Target, a DUF2949 domain-containing protein from Cyanophyceae: MELMMNHPLVCFLSEDLALPHESIALAVQHSEQTPSLLPMILWQYGLVSLAQLEQIFDWLEHRHVSPVQNQPEYEYEQAA

Starting design, a 69-residue minibinder: SEEKAIILELIKLEEENFKIQSAQLKGAIKKSKKSKIKQQLFKDDLEALKNFHKIRIKILVALYKKAPN

The predicted pose of the binder on its target:
Amino acid sequence: MELMMNHPLVCFLSEDLALPHESIALAVQHSEQTPSLLPMILWQYGLVSLAQLEQIFDWLEHRHVSPVQNQPEYEYEQAA
Amino acid sequence: SEEKAIILELIKLEEENFKIQSAQLKGAIKKSKKSKIKQQLFKDDLEALKNFHKIRIKILVALYKKAPN
Repeated sequence: MELMMNHPLVCFLSEDLALPHESIALAVQHSEQTPSLLPMILWQYGLVSLAQLEQIFDWLEHRHVSPVQNQPEYEYEQAA
Repeated sequence: SEEKAIILELIKLEEENFKIQSAQLKGAIKKSKKSKIKQQLFKDDLEALKNFHKIRIKILVALYKKAPN
């Protein structure tokens, strides 16, 4: 079982949201089959509020290079 | 038995949590209409929540049936 304690999302959770390490570890353990579910598991366990879940999604959106995902049809047509 | 009673309580808690969490995600989906990426992330979480709920209820019911009377 591998803990992803140095993953960028885990760092955001501990540094920006100030979540306890034990809380993050519990959620990581329960998300190991589907790591993309980590934010939802945190929220389901009451470890983050709904507002903090939105902050996590804002972080995920900005980490993804925002212009690439906001107009997939437009980007596809221009590349042709 | 004590085991059956505990499992029934867990089922009740799961149903209550699912109602609350579903409503919160549906509200967040409605509130996020201006960000399609964020809205889709909330929609994916709602779908995952529904799937987890079904699985958790299935497991709890199976445990209830196997527990001693």

The largely helical target site comprised nonpolar L37, M40, I41, W43, L50, F57, L60 and V65, polar Q44 and H64, and acidic E54, D58 and E61. The binder met it with two helices and the loop between them. All structures and binding effects described here were computed, not measured. Each variant was made from, and compared with, the best design so far, called the template.

## Variant 1: Q24T

Q24T seemed to hurt predicted binding. In the first helix, Q24 had rested against target W43, which shorter, branched threonine may reach less easily. The variant could not be placed reliably on the target.

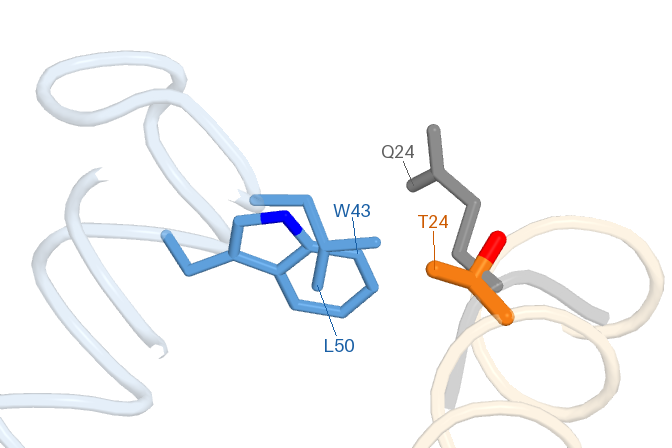
Q24T near target W43 and L50, with the old side chain gray, the new one orange and target residues blue. Dashes in these pictures mark polar contacts in a single prediction; the text counts only contacts that most of the models share.

## Variant 2: S35R

S35R was expected to raise affinity greatly, and this variant became the template. The loop serine had hydrogen-bonded to target E61. Arginine lay along E61 and formed salt bridges with both it and D58, suggesting that a long, positive side chain suits this acidic patch.

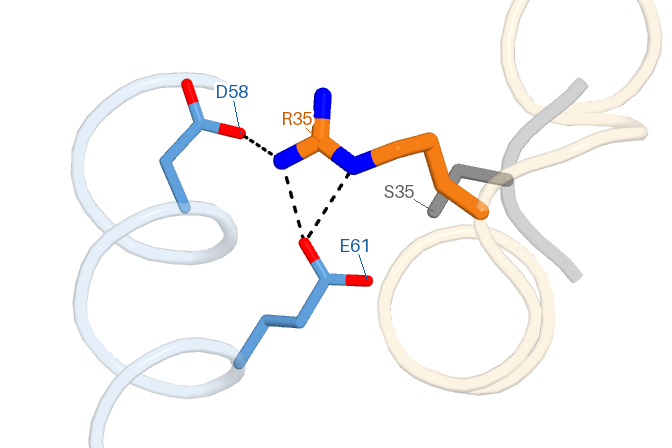
S35R beside target D58 and E61.

## Variant 3: A28K

A28K was predicted to be strongly detrimental. A28, in the first helix, had made no lasting target contact, and lysine left the binding pose uncertain. The contacts did not explain the loss.

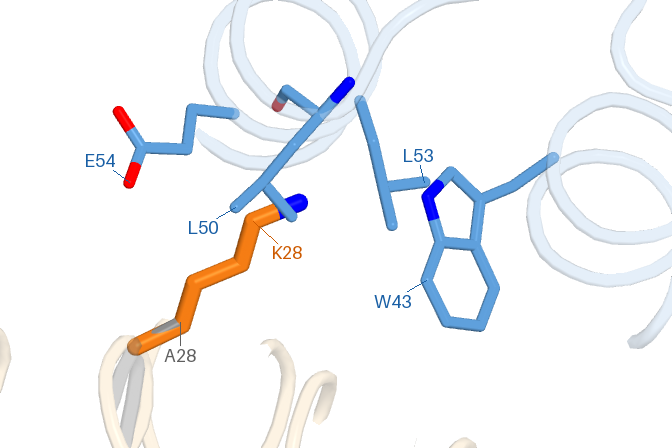
A28K overlaid on the earlier pose, near target W43, L50, L53 and E54.

## Variant 4: I37T

With I37T, the target was predicted to be held more weakly. In the second helix, I37 had touched target E61 and H64, whereas threonine kept only E61. The smaller, polar side chain probably covered less surface, outweighing a new salt bridge from binder K31 to target E54.

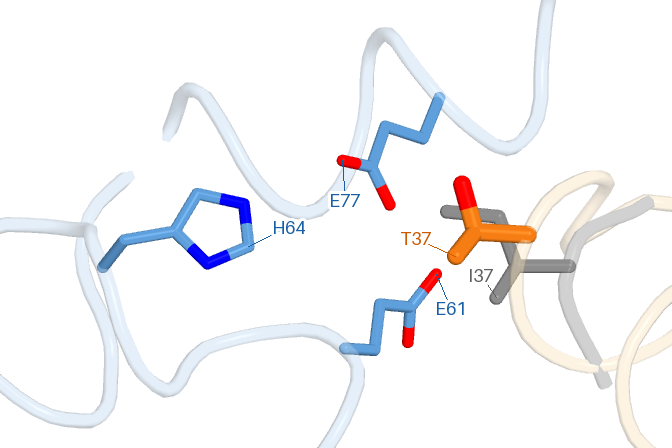
I37T near target E61, H64 and E77.

## Variant 5: Q24I

Q24I appeared to hurt modelled binding badly. The template's Q24 lay against target W43 and L50, but isoleucine gave no dependable pose. Nonpolar neighbours were evidently not enough to favor this nonpolar replacement.

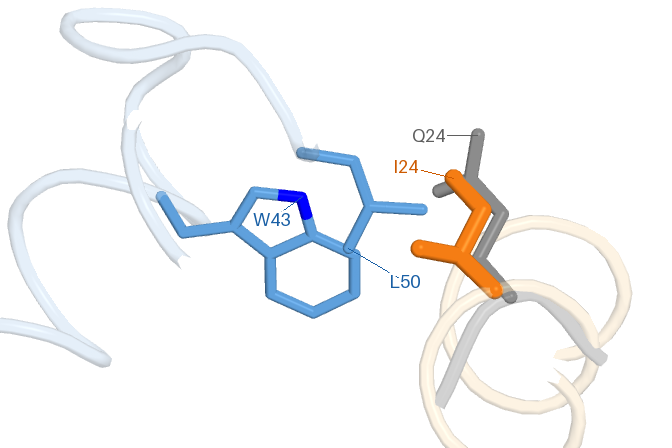
Q24I overlaid on the earlier pose, beside target W43 and L50.

## Variant 6: Q24R

Q24R was expected to lower affinity sharply. Arginine put a charge where glutamine had met target W43 and L50, and the pose became uncertain. Three chemically different replacements had now failed, suggesting a preference for glutamine's particular shape and neutral polarity.

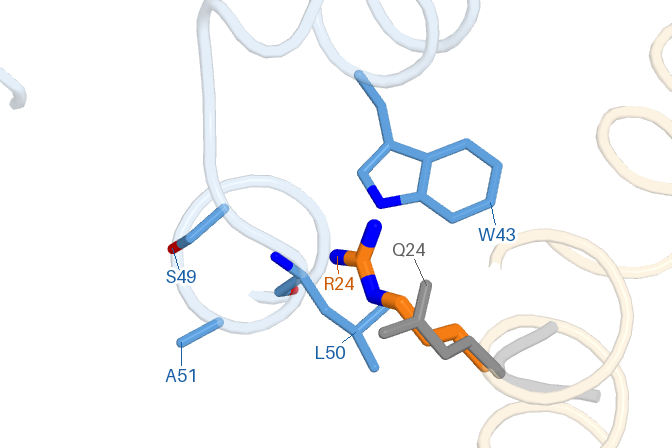
Q24R overlaid on the earlier pose, near target W43, S49, L50 and A51.

## Variant 7: A28G, R35Q, I37V

The predicted verdict on A28G, R35Q and I37V together was strongly unfavorable, and no reliable pose emerged. Glutamine removed the charge that had paired with target D58 and E61, valine shortened the side chain touching H64, and glycine may have loosened the first helix. Their effects could not be separated.

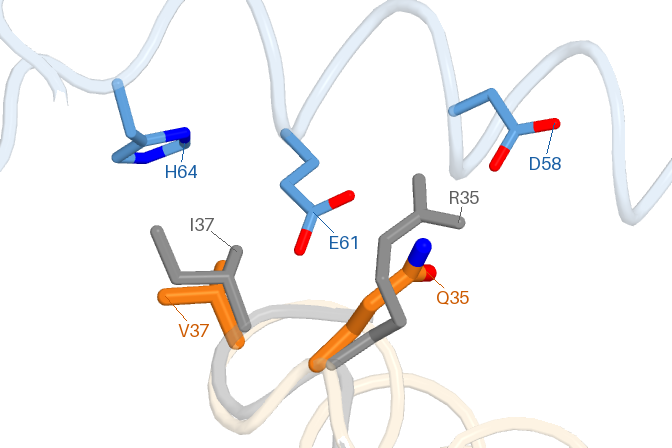
R35Q and I37V overlaid on the earlier pose, near target D58, E61 and H64.

## Variant 8: Q21R, L25F, L41K

With Q21R, L25F and L41K, the modelled hold on the target was much weaker, and the pose was unresolved. Binder Q21 and L25 had both leaned on target W43, and L41 on F57 and L60. Crowding at the tryptophan or a charge against nonpolar surface could have been responsible.

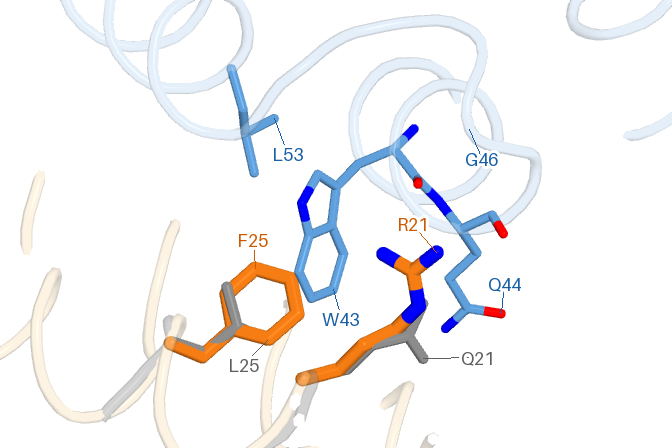
Q21R and L25F overlaid on the earlier pose, near target W43, Q44, G46 and L53.

## Variant 9: F52E

F52E seemed very harmful to predicted binding. The ring of F52, in the second helix, had covered target M40. Glutamate offered charge in place of that nonpolar surface, a plausible reason why no convincing pose was found.

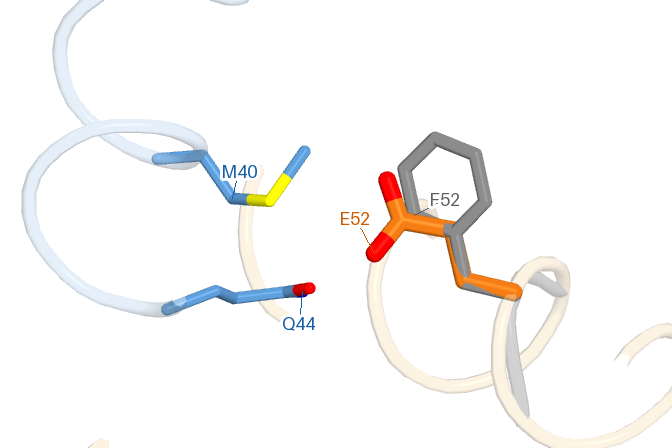
F52E overlaid on the earlier pose, near target M40 and Q44.

## Variant 10: S32N

S32N was expected to raise affinity and was carried forward. Neither residue, late in the first helix, touched the target consistently. However, binder K31 gained a salt bridge to target E54, and binder K38 gained contact with target F57, so the benefit may have been indirect.

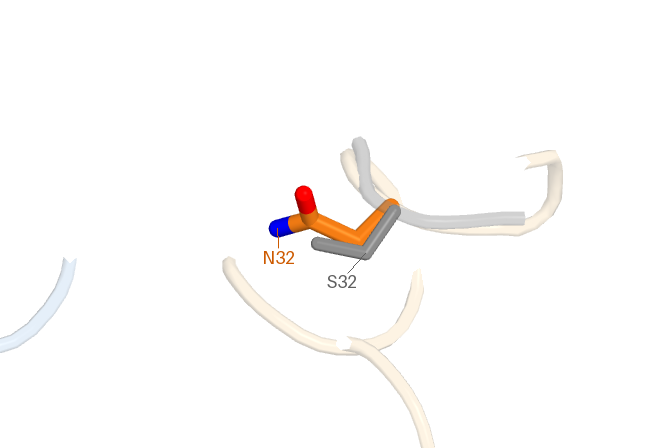
S32N, with no target residue close enough to be drawn.

## Variant 11: Q24M, L25R, L49I

Combining Q24M, L25R and L49I was computed to be highly detrimental. Binder Q24 and L25 had contacted target W43, and L49 had contacted Q44. The variant lacked a trustworthy pose, as had earlier swaps of Q24, but no single swap could be blamed.

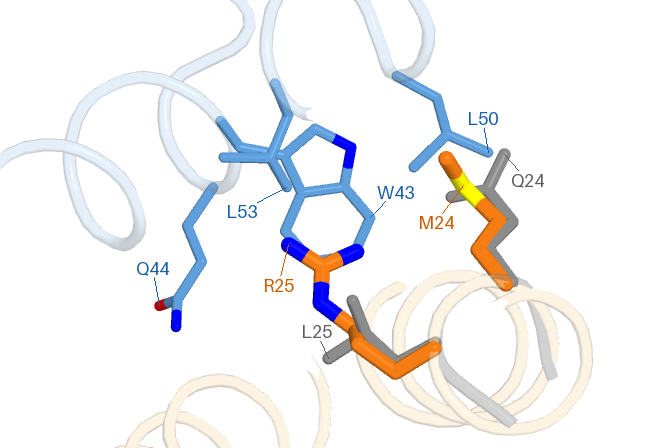
Q24M and L25R overlaid on the earlier pose, near target W43, Q44, L50 and L53.

## Variant 12: L25W, K38L, D44P

L25W, K38L and D44P together were predicted to loosen the hold on the target greatly, leaving the pose in doubt. Leucine could not keep K38's salt bridges to target E54 and D58, and tryptophan added bulk beside target W43. Binder D44 had only grazed target M40, but proline may have disrupted the second helix.

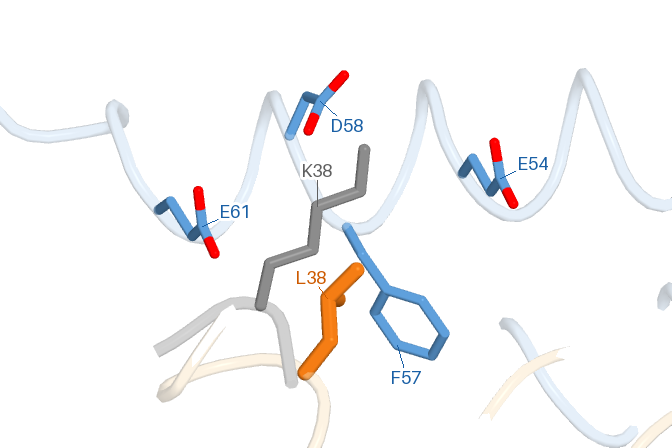
K38L near target E54, F57, D58 and E61.

## Variant 13: R35S, D45A, F52M

R35S, D45A and F52M jointly seemed to hurt predicted binding. Serine traded the salt bridges with target D58 and E61 for a hydrogen bond to E61. A45 only brushed target M40, which D45 had contacted, and M52 met M40 where F52 had met target I41 and Q44. Undoing the favorable S35R swap probably contributed, despite new hydrogen bonds from binder Q21 and R56 to target Q44.

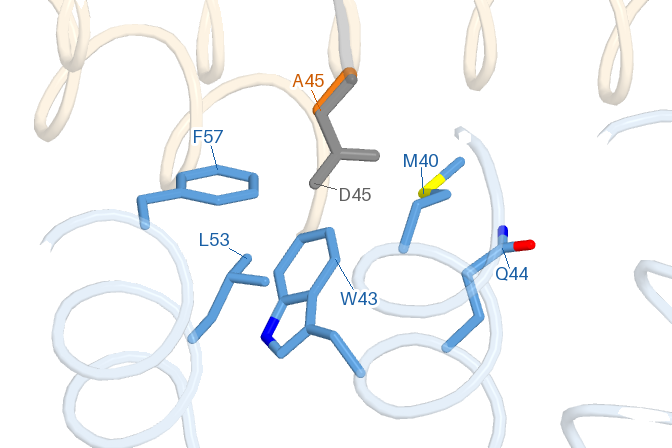
D45A near target M40, W43, Q44, L53 and F57.

## Variant 14: R35Y

R35Y was expected to reduce affinity severely. Uncharged tyrosine could not reproduce the salt bridges to target D58 and E61, and no firm pose was obtained. As with serine and glutamine, the result suggested that this loop position benefits from positive charge.

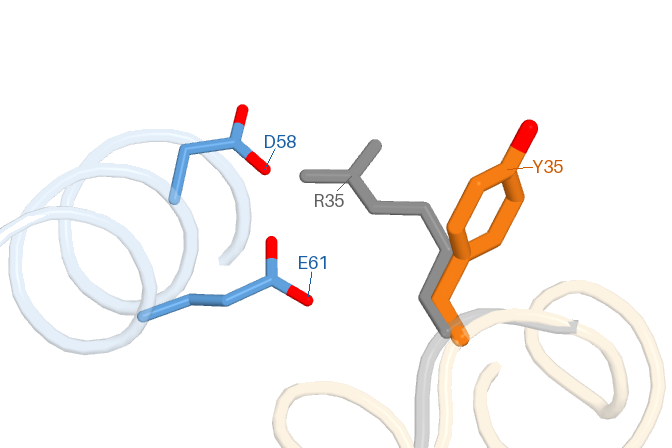
R35Y overlaid on the earlier pose, beside target D58 and E61.

## Variant 15: F42M

F42M was judged strongly detrimental in the predictions. In the second helix, F42 had spanned target L53, E54 and F57, while methionine kept E54 and F57 but lost L53. A broad, rigid ring probably filled this surface better than a flexible chain.

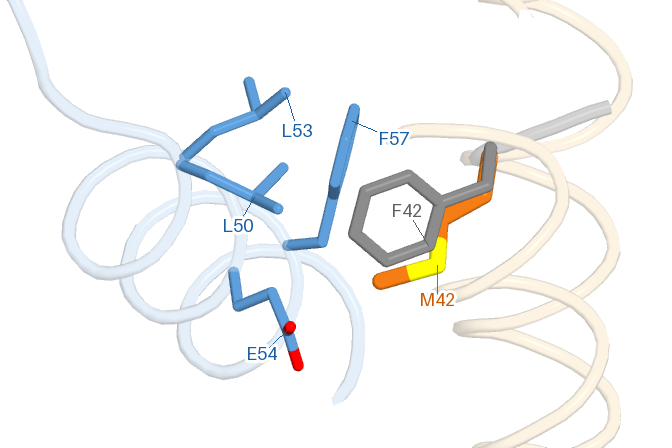
F42M near target L50, L53, E54 and F57.

## Variant 16: N17R, A28K, D45A

With N17R, A28K and D45A, the target was predicted to be held more tightly, and all three swaps entered the template. Binder N17 and A28 had lacked steady contacts. R17 now hydrogen-bonded to target Q44, including its backbone, while K28 lay against target L50 and formed a salt bridge with E54, which binder K31 gave up. A45 touched target M40 and F57, where D45 had touched only M40, perhaps suiting this nonpolar patch better than an acid.

No swap could take sole credit. A28K had fared badly alone on an earlier template, and D45A had been part of a losing variant, so their value may depend on the surrounding sequence.

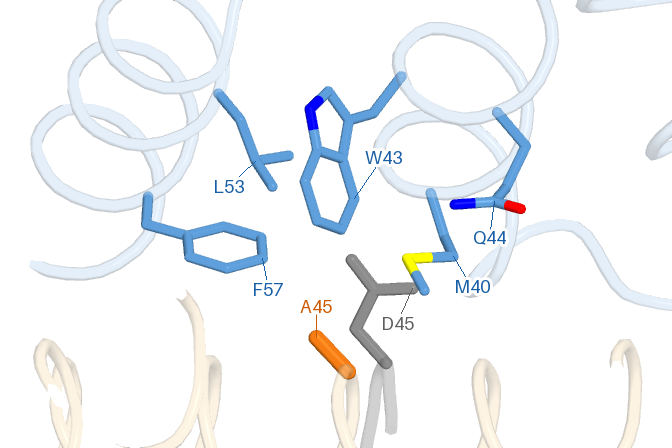
D45A beside target M40, W43, Q44, L53 and F57.

## Variant 17: L41I

L41I appeared to weaken modelled binding. Isoleucine kept leucine's contacts with target F57 and L60 and added E61, so lost contacts did not explain the result. Its branching near the backbone may have suited the second helix less well.

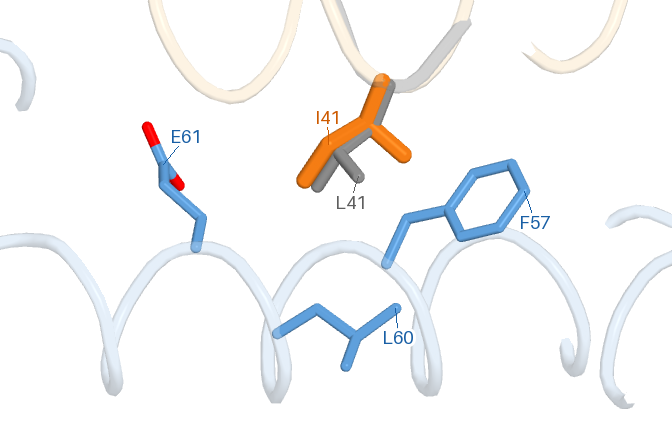
L41I near target F57, L60 and E61, with the old binder overlaid on the new pose.

## Best design and target preferences

Variant 16 was the best overall, carrying N17R, A28K, S32N, S35R and D45A. It was predicted to bind far better than the starting design, with a confidently modelled interface.

Final sequence: SEEKAIILELIKLEEERFKIQSAQLKGKIKKNKKRKIKQQLFKDALEALKNFHKIRIKILVALYKKAPN

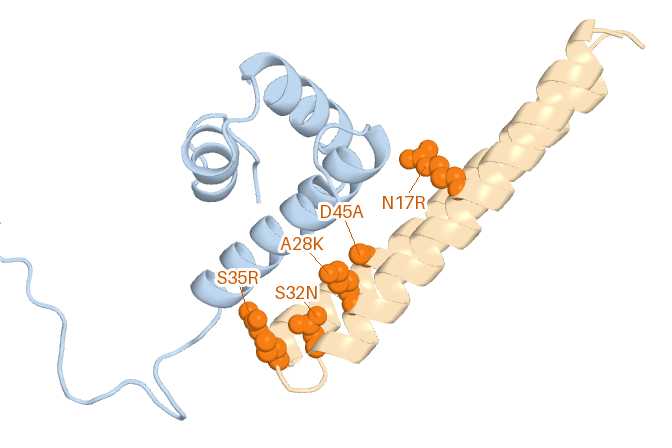
The final complex, with the target pale blue, the binder pale orange and side chains that differ from the start as orange spheres.

The predictions favored positive side chains along the target's acidic E54, D58 and E61. Binder R35 had the clearest support, with K38 and, in the final combination, K28 also forming salt bridges. They favored nonpolar cover nearby: aromatic F42 and leucine at 41 against target F57, I37 against H64, and F52 against M40, joined there by A45, A48 and L49.

Around target W43 and L50, the favored binder kept Q21, Q24 and L25, while R17, Q21 and R56 hydrogen-bonded to target Q44. Asparagine was preferred to serine at binder position 32 without direct contact. The predictions argued against replacing Q24, removing the charge at 35, putting an acid at 52, or adding K28 alone, and even the conservative F42M and L41I swaps were unfavorable.